Side-chain requirements of a minibinder directed at a GFA family protein

The target was a GFA family protein from Alphaproteobacteria, or possibly a single domain of it. Its site combined strand residues with neighboring loops, forming a largely hydrophobic surface interspersed with acidic side chains.

The target sequence was: MPTGHCLCGAVTFTVSGESLNVSLCHCPSCKRAAGAPMVAWAMFERGAVDFTGAPLAAYASSEGVRRGFCGRCGTAVSYEADFMAGLIDLTVASFDDPAALPPTMHIFTRHREPWMTGTDTLEAFEELPPQ

The starting design was a helical minibinder of 94 residues: GPLPEEDRKEAAEVKRKLWIAFFKYFDGMTREQQDKFIELIRMVYRVRKGDDIDVDDVIRAVEEMQREFPDNEEAQRLFRKAKRVLRRIKRRRQ

In silico complex, binder last:
């Protein structure tokens, strides 16, 4: 069963089932909440997700939306909304094996940062750049 | 039981396209339409898993959703494709 945790390890979770959808979201709210240029979300039945350890803090970012994060370290972990009642999105980056959850679509690309195109052409270093 | 690999791939593609359509048409749907659309996607997921779900119930759910988008030809094409895939899976289960 896949598992995950926040940066500090206080929040942990286990998932009993396959994801319903894995997407890359470029919307302004996701970018701001995570401090990132996009967020990968894996969606599950809410009943398939067992949160363990410390409880998530929650922020009601708009009507019917709840964004879960670790109150200790700030890691964005979950998204729930009334339009998807009974479902939950988990940040792919919070999983212990995020490579097992490849996204299959982009959403809200109208809000994608223009510099996100072509990032594969940037000079790249496998580690920190050499001195 | 688990579907043959080809049927799993087709059902997964239908599921993916239904999610794309859901997000594409979200703002134009009532809450009831959104709920029905999500439930349809959940039903397709169950077919993909090989759950003991009555595929005729899933086909009827597609037909119900079709009636919610009478003037959207793109959505109609998606729903017709979804029904073709579901009917093929149903025949293979028999």
């Amino acid at each position: 069963m896949p598992t995950g945790h926040c940066l500090c390890g206080a929040v942990t979770f286990t998932v009993s089932g396959e994801s319903l959808n894995v997407s890359l979201c470029h919307c302004p709210s996701c970018k701001r909440a995570a401090g990132a240029p996009m967020v990968a979300w894996a969606m599950f039945e809410r009943g398939a997700v067992d949160f363990t350890g410390a409880p998530l803090a929650a922020y009601a970012s708009s009507e019917g939306v709840r964004r879960g994060f670790c109150g200790r370290c700030g890691t964005a972990v979950s998204y729930e909304a009334d339009f998807m009642a009974g479902l939950i999105d988990l940040t792919v980056a919070s999983f212990d094996d995020p490579a097992a959850l490849p996204p299959t679509m982009h959403i809200f690309t109208r809000h994608r940062e223009p510099w996100m195109t072509g990032t594969d052409t940037l000079e790249a270093f496998e580690e920190l750049p050499p001195q | 039981g688990p579907l043959p690999e080809e049927d799993r791939k087709e059902a997964a593609e239908v599921k993916r396209k239904l999610w794309i359509a859901f997000f594409k048409y979200f703002d134009g749907m009532t809450r009831e339409q959104q709920d029905k659309f999500i439930e349809l996607i959940r039903m397709v997921y169950r077919v993909r898993k090989g759950d003991d779900i009555d595929v005729d119930d899933v086909i009827r759910a597609v037909e119900e959703m079709q009636r919610e988008f009478p003037d959207n030809e793109e959505a109609q094409r998606l729903f017709r494709k979804a029904k073709r895939v579901l009917r093929r899976i149903k025949r293979r289960r028999q």

All structures, and every gain, loss or lack of change described here, were estimated by computation and not measured.

In the binder's first helix, Lys15 and Trp19 hydrogen-bonded to the backbone of target Leu20, Ile20 lay against Met105, Phe23 against Ile107, and Phe22 and Phe26 against Phe83. From the second helix, Arg31 engaged target Asp82, Ile38 met Leu87, Arg42 paired with Glu45, and Tyr45 and Arg48 reached Glu18. Each variant was made from, and compared with, the best design so far, termed the working design.

F23I+R42K was predicted to impair binding. Binder Phe23 had covered target Ile107, while Arg42 had combined its salt bridge with hydrogen bonds to the backbone of Ala85 and Gly86. Lysine keeps the charge but lacks arginine's branched array of donors. However, the variant could not be placed reliably, and either mutation may have been responsible.

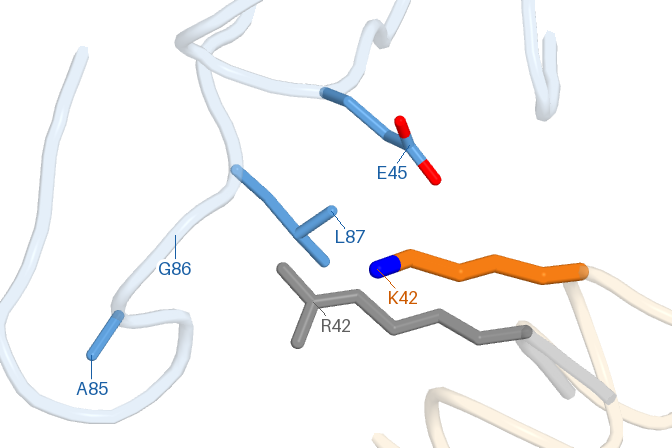
R42K beside target Glu45, Ala85, Gly86 and Leu87, with the old side chain gray, the new one orange and target residues blue. The close-ups each come from a single predicted structure, whose polar contacts are dashed; the text counts only contacts that most of the models share.

R88K left predicted binding essentially unchanged. Neither side chain at this position in the binder's fourth helix made lasting contact with the target, and the mutation was not retained.

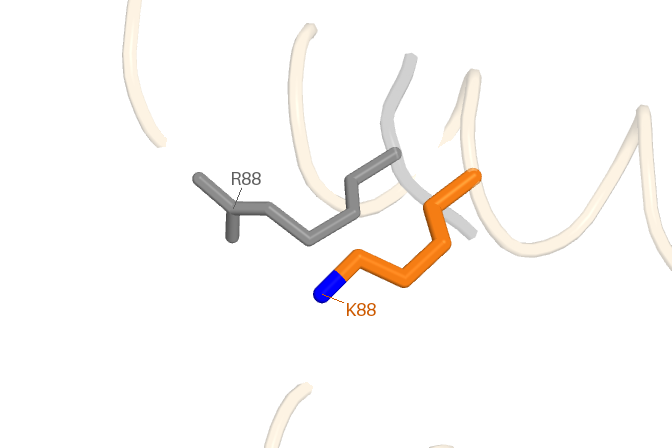
R88K, with no target residue near enough to be drawn.

For W19M+I38V, predicted binding was weaker. Besides its backbone hydrogen bond, binder Trp19 had rested against target Asn21, Met43 and Met105, and Ile38 against Leu87. No dependable arrangement emerged for the variant. Methionine offers neither the indole's donor nor its broad face, a plausible cause that this pair did not isolate.

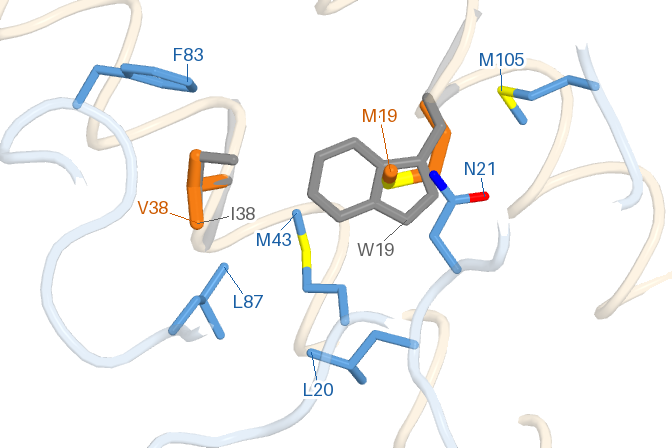
W19M+I38V overlaid on the earlier pose, near target Leu20, Met43, Leu87 and Met105.

The predicted effect of F26E+R42F was negative. A carboxylate replaced the binder ring beside target Phe83, and a nonpolar ring replaced the partner of target Glu45. Both exchanges appeared chemically mismatched, although the resulting complex was too uncertain to interpret.

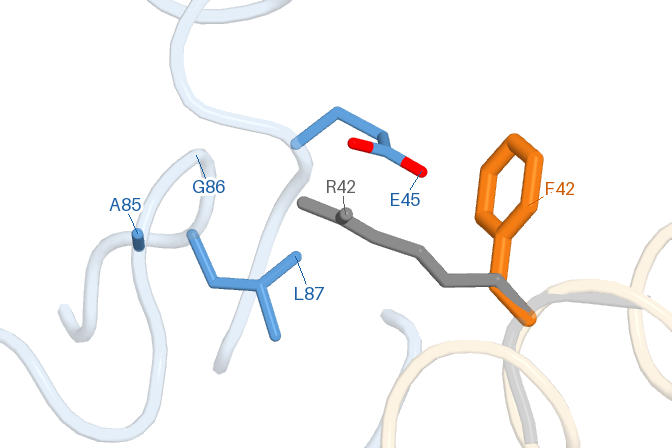
R42F overlaid on the earlier pose, with target Glu45, Ala85, Gly86 and Leu87.

F26G+R77K was about equal to the working design by the score and was not adopted. Glycine gave up the contact with target Phe83, while binder position 77 stayed outside the interface. Binder Tyr45 also lost its hydrogen bond, but Trp19 gained contact with target Leu87 and Ile38 with Met84, possibly in compensation.

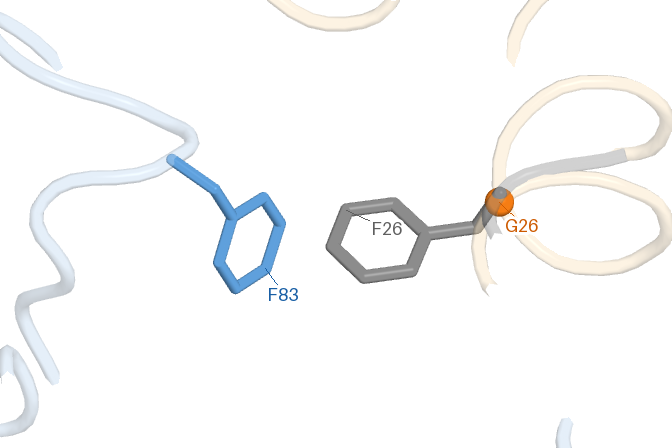
F26G next to target Phe83.

R16L was predicted to destabilize the complex. Arg16, in the binder's first helix, had only grazed target Thr104 and Met105, yet the leucine variant had no well-defined binding mode. Such marginal contacts did not explain the loss.

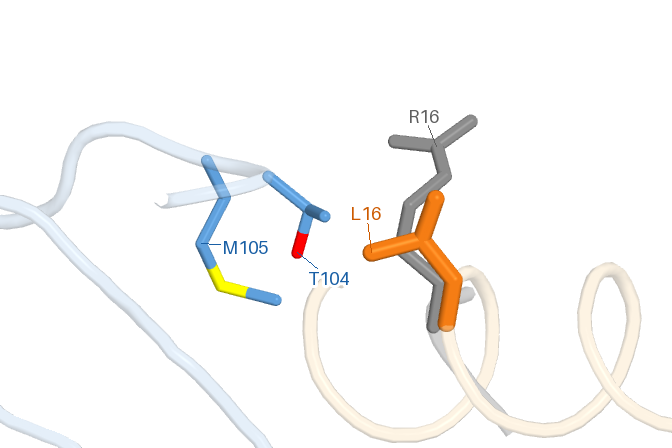
R16L with target Thr104 and Met105.

F26K+I38Y was inferior by the score. The original binder residues had touched target Phe83 and Leu87, respectively, and their replacements could not be positioned with confidence. A charge beside the target's ring, or crowding by the larger tyrosine, may have been unfavorable.

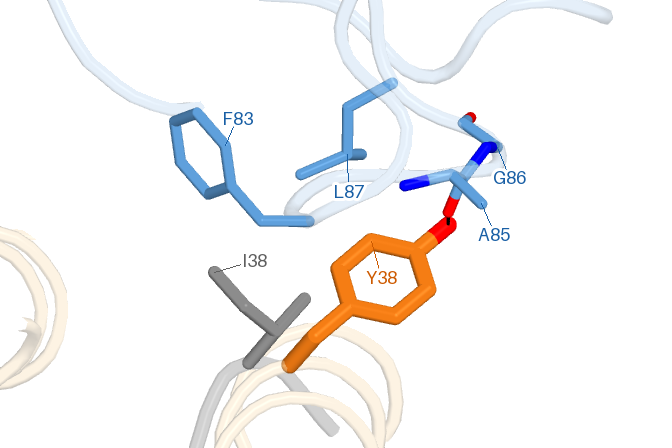
I38Y among target Phe83, Ala85, Gly86 and Leu87.

The predicted effect of E13D+R48M was neutral, and the working design stood. Binder position 13 had no persistent target partner, whereas Met48 forfeited the salt bridge to target Glu18, suggesting that this pairing was dispensable. Contact with target Met105 was lost by binder Trp19 and gained by Phe23.

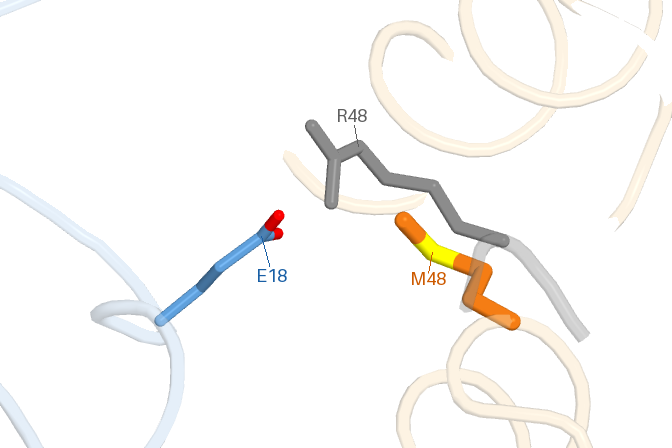
R48M beside target Glu18.

W19Q gave weaker predicted binding. Glutamine can donate a hydrogen bond, as the binder's tryptophan had to target Leu20, but cannot reproduce its packing across Asn21, Met43 and Met105. The variant found no convincing placement, which suggested that a donor alone was insufficient.

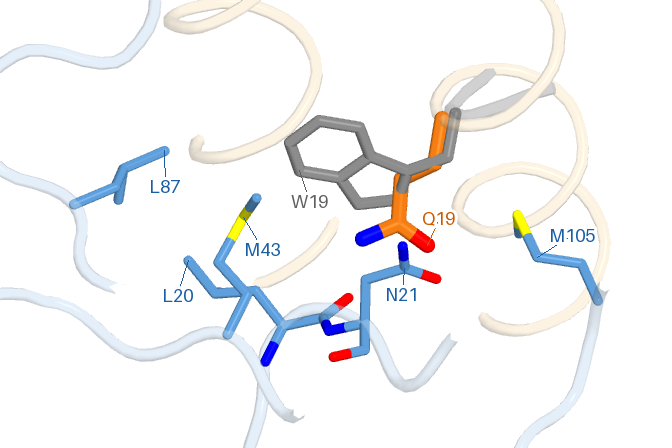
W19Q overlaid on the earlier pose, with target Leu20, Asn21, Met43, Leu87 and Met105.

Binding was predicted to be impaired by D27K. Asp27, in the binder's first helix, had no stable contact with the target, so the contacts offered no reason why reversing its charge left the complex poorly defined.

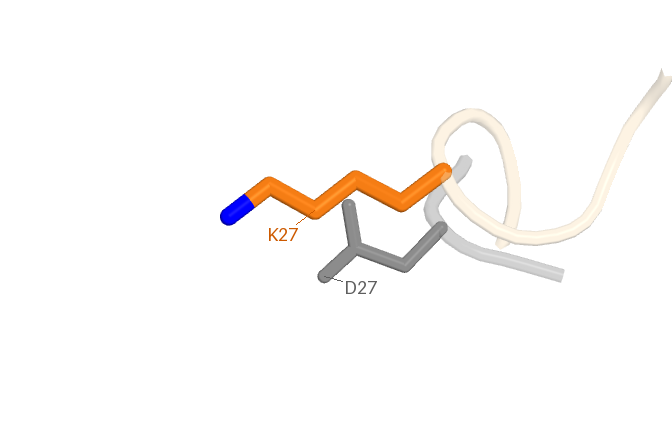
D27K, with no target residue within drawing distance.

Q34M made no appreciable difference to predicted binding. In the binder's second helix, methionine packed against target Phe83, which glutamine had merely brushed. Binder Phe23 also reached Met105, and Ile38 reached Met84. Added contacts thus did not guarantee an advantage, and the mutation was set aside.

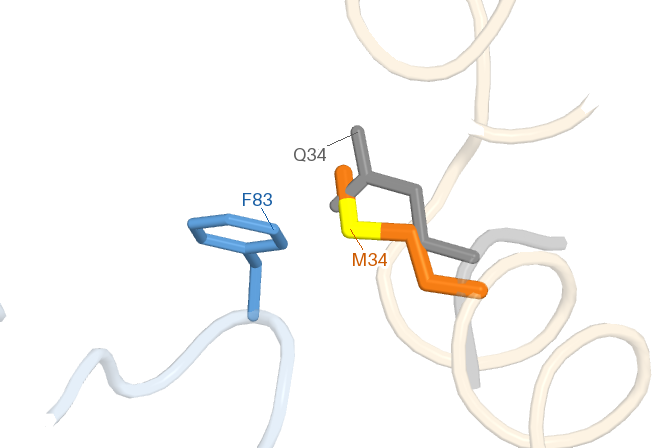
Q34M next to target Phe83.

K17L+R92H had a negative predicted effect. Neither binder residue, in the first and fourth helices respectively, had consistently touched the target. The variant's orientation was uncertain, and the contacts left the result unexplained.

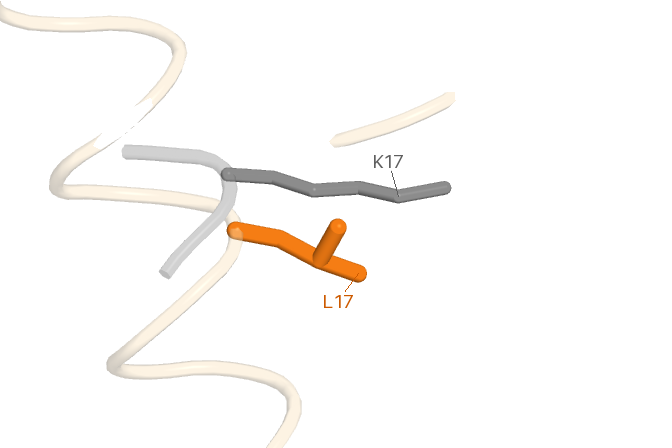
K17L, without any target residue close enough to show.

By the score, W19Y was inferior. Tyrosine kept an aromatic ring at this binder position, but no reliable complex was obtained. The indole's particular shape probably allowed it to bond to the target Leu20 backbone while also covering Met43 and Met105.

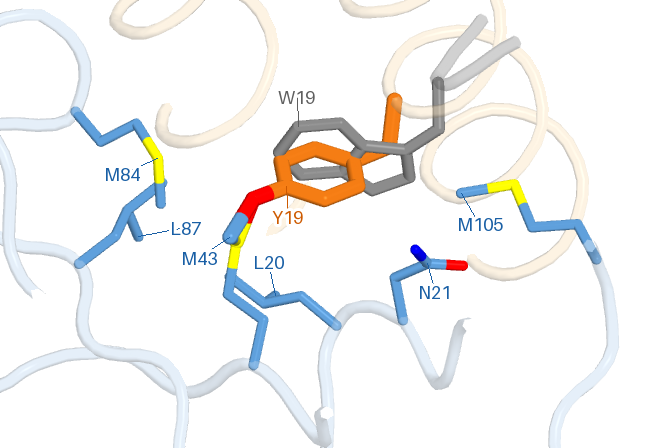
W19Y among target Leu20, Asn21, Met43, Met84, Leu87 and Met105.

F22S+R31M was predicted to destabilize the complex. Serine removed a binder ring from target Phe83, and methionine could not replace the hydrogen bond from Arg31 to the target Asp82 backbone. The new contacts could not be established, and either loss might have mattered.

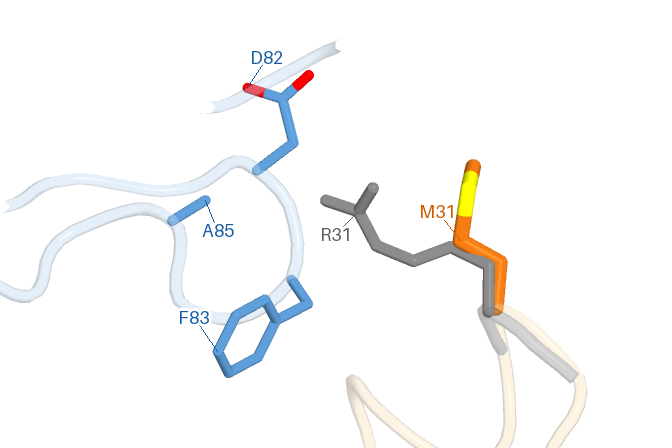
R31M overlaid on the earlier pose, with target Asp82, Phe83 and Ala85.

With D35I, predicted binding was far stronger. Asp35, in the binder's second helix, had scarcely reached target Phe83, whereas isoleucine packed against it. Binder Arg31 also gained contact with that ring, and Phe23 with Met105. A branched hydrocarbon probably suited the aromatic surface better than a carboxylate, which may also have been repelled by target Asp82. This variant became the working design.

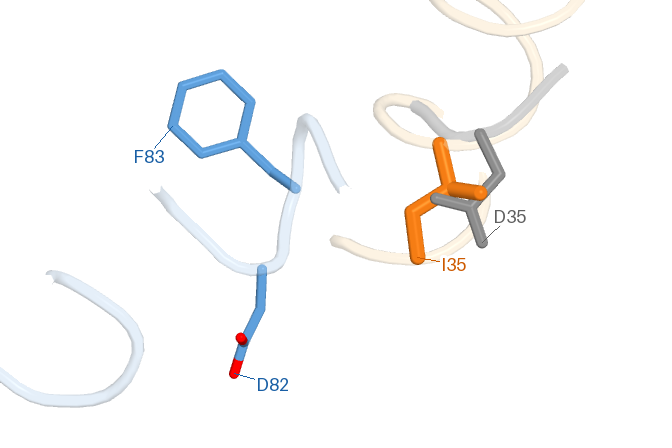
D35I beside target Asp82 and Phe83.

A12K+I38V was predicted to improve binding. Binder position 12 made no sustained target contact before or after. Ile38 had by now only skimmed target Phe83 and Leu87, while Val38 settled against Met84, and binder Arg42 gained contact with Gly86. The smaller side chain may have fitted this loop more closely, although the pair did not separate its contribution from that of Lys12. Both mutations were carried forward.

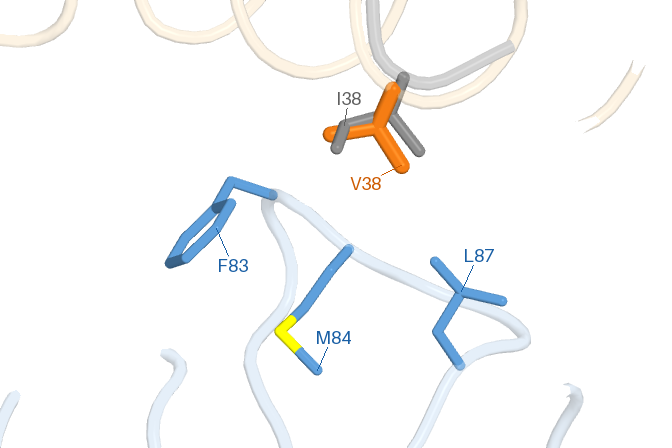
I38V with target Phe83, Met84 and Leu87.

R16L, applied to this working design, made predicted binding far weaker. Binder Arg16 had again been only in glancing contact with target Thr104 and Met105, and leucine again left the binding mode unresolved. The position evidently mattered for reasons that its contacts did not reveal.

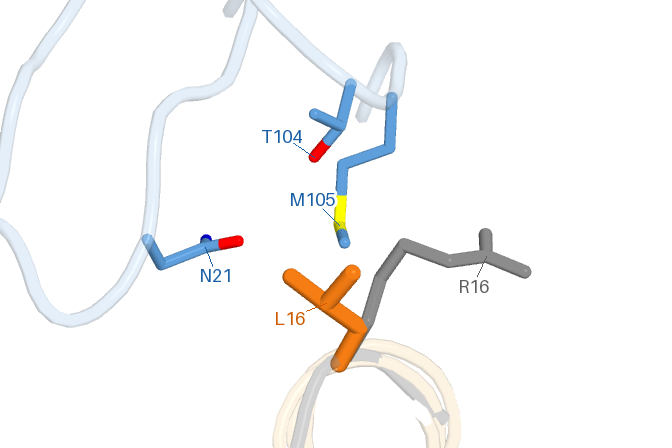
R16L overlaid on the earlier pose, with target Asn21, Thr104 and Met105.

The predicted effect of Y45H was positive. In the binder's second helix, tyrosine had hydrogen-bonded to the target Glu18 backbone and leaned on Leu20. Histidine lost that bond but packed against both residues, suggesting that a compact polar ring was more easily accommodated. The mutation joined the working design.

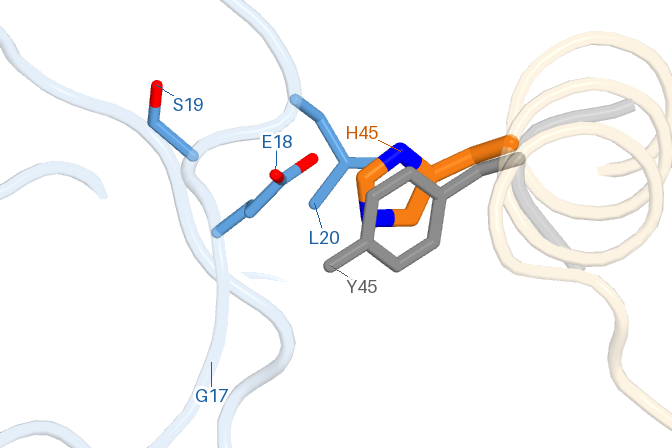
Y45H near target Gly17, Glu18, Ser19 and Leu20.

V38I+H45Y was far inferior by the score. Binder Val38 had packed against target Phe83 and Met84, whereas isoleucine only brushed Phe83 and Leu87. Tyr45 recovered its hydrogen bond and touched Glu18 and Leu20, but binder Lys15 lost its packing against Leu20, as did Trp19 against Leu87. Because Lys12 was present throughout, the comparison supported the smaller residues as a pair, perhaps because they let the first helix sit closer.

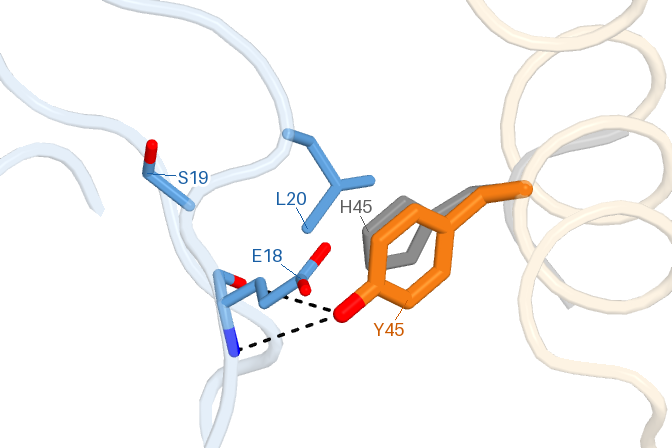
H45Y with target Glu18, Ser19 and Leu20.

The best design overall carried A12K+D35I+I38V+Y45H. Its interface was confidently modelled, and its predicted binding was far stronger than that of the starting design.

Its sequence was: GPLPEEDRKEAKEVKRKLWIAFFKYFDGMTREQQIKFVELIRMVHRVRKGDDIDVDDVIRAVEEMQREFPDNEEAQRLFRKAKRVLRRIKRRRQ

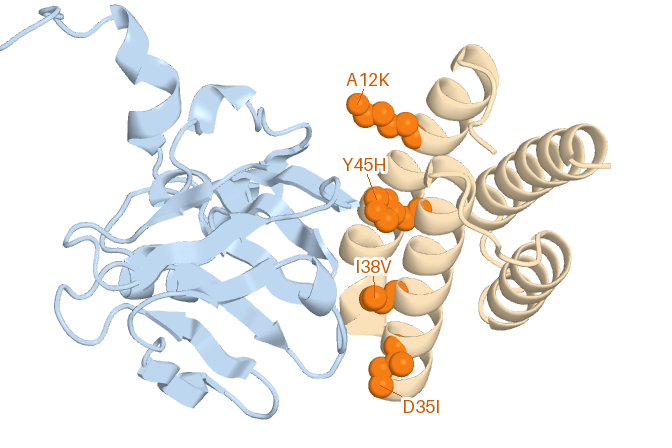
The final complex, with the target pale blue, the binder pale orange and side chains that differ from the start as orange spheres.

Taken together, the predictions favored a binder that surrounded target Phe83 and Met84 with nonpolar side chains, most clearly isoleucine at position 35, accompanied by Phe22 and a small branched residue at 38. They favored tryptophan at binder position 19, spanning the target's strand residues while bonding to the Leu20 backbone, and histidine over tyrosine at 45. Binder Ile20 and Phe23 covered target Met105 and Ile107, and Arg42 linked Glu45 to the Ala85 backbone, although none of these three was tested alone.

The predictions disfavored replacing binder Trp19, placing leucine at 16 or lysine at 27, leaving aspartate at 35, and restoring the bulkier residues at 38 and 45. The ring at 26 and the salt bridge from 48 appeared expendable in the starting design, so the fit of a side chain seemed a better guide than the mere presence of a contact.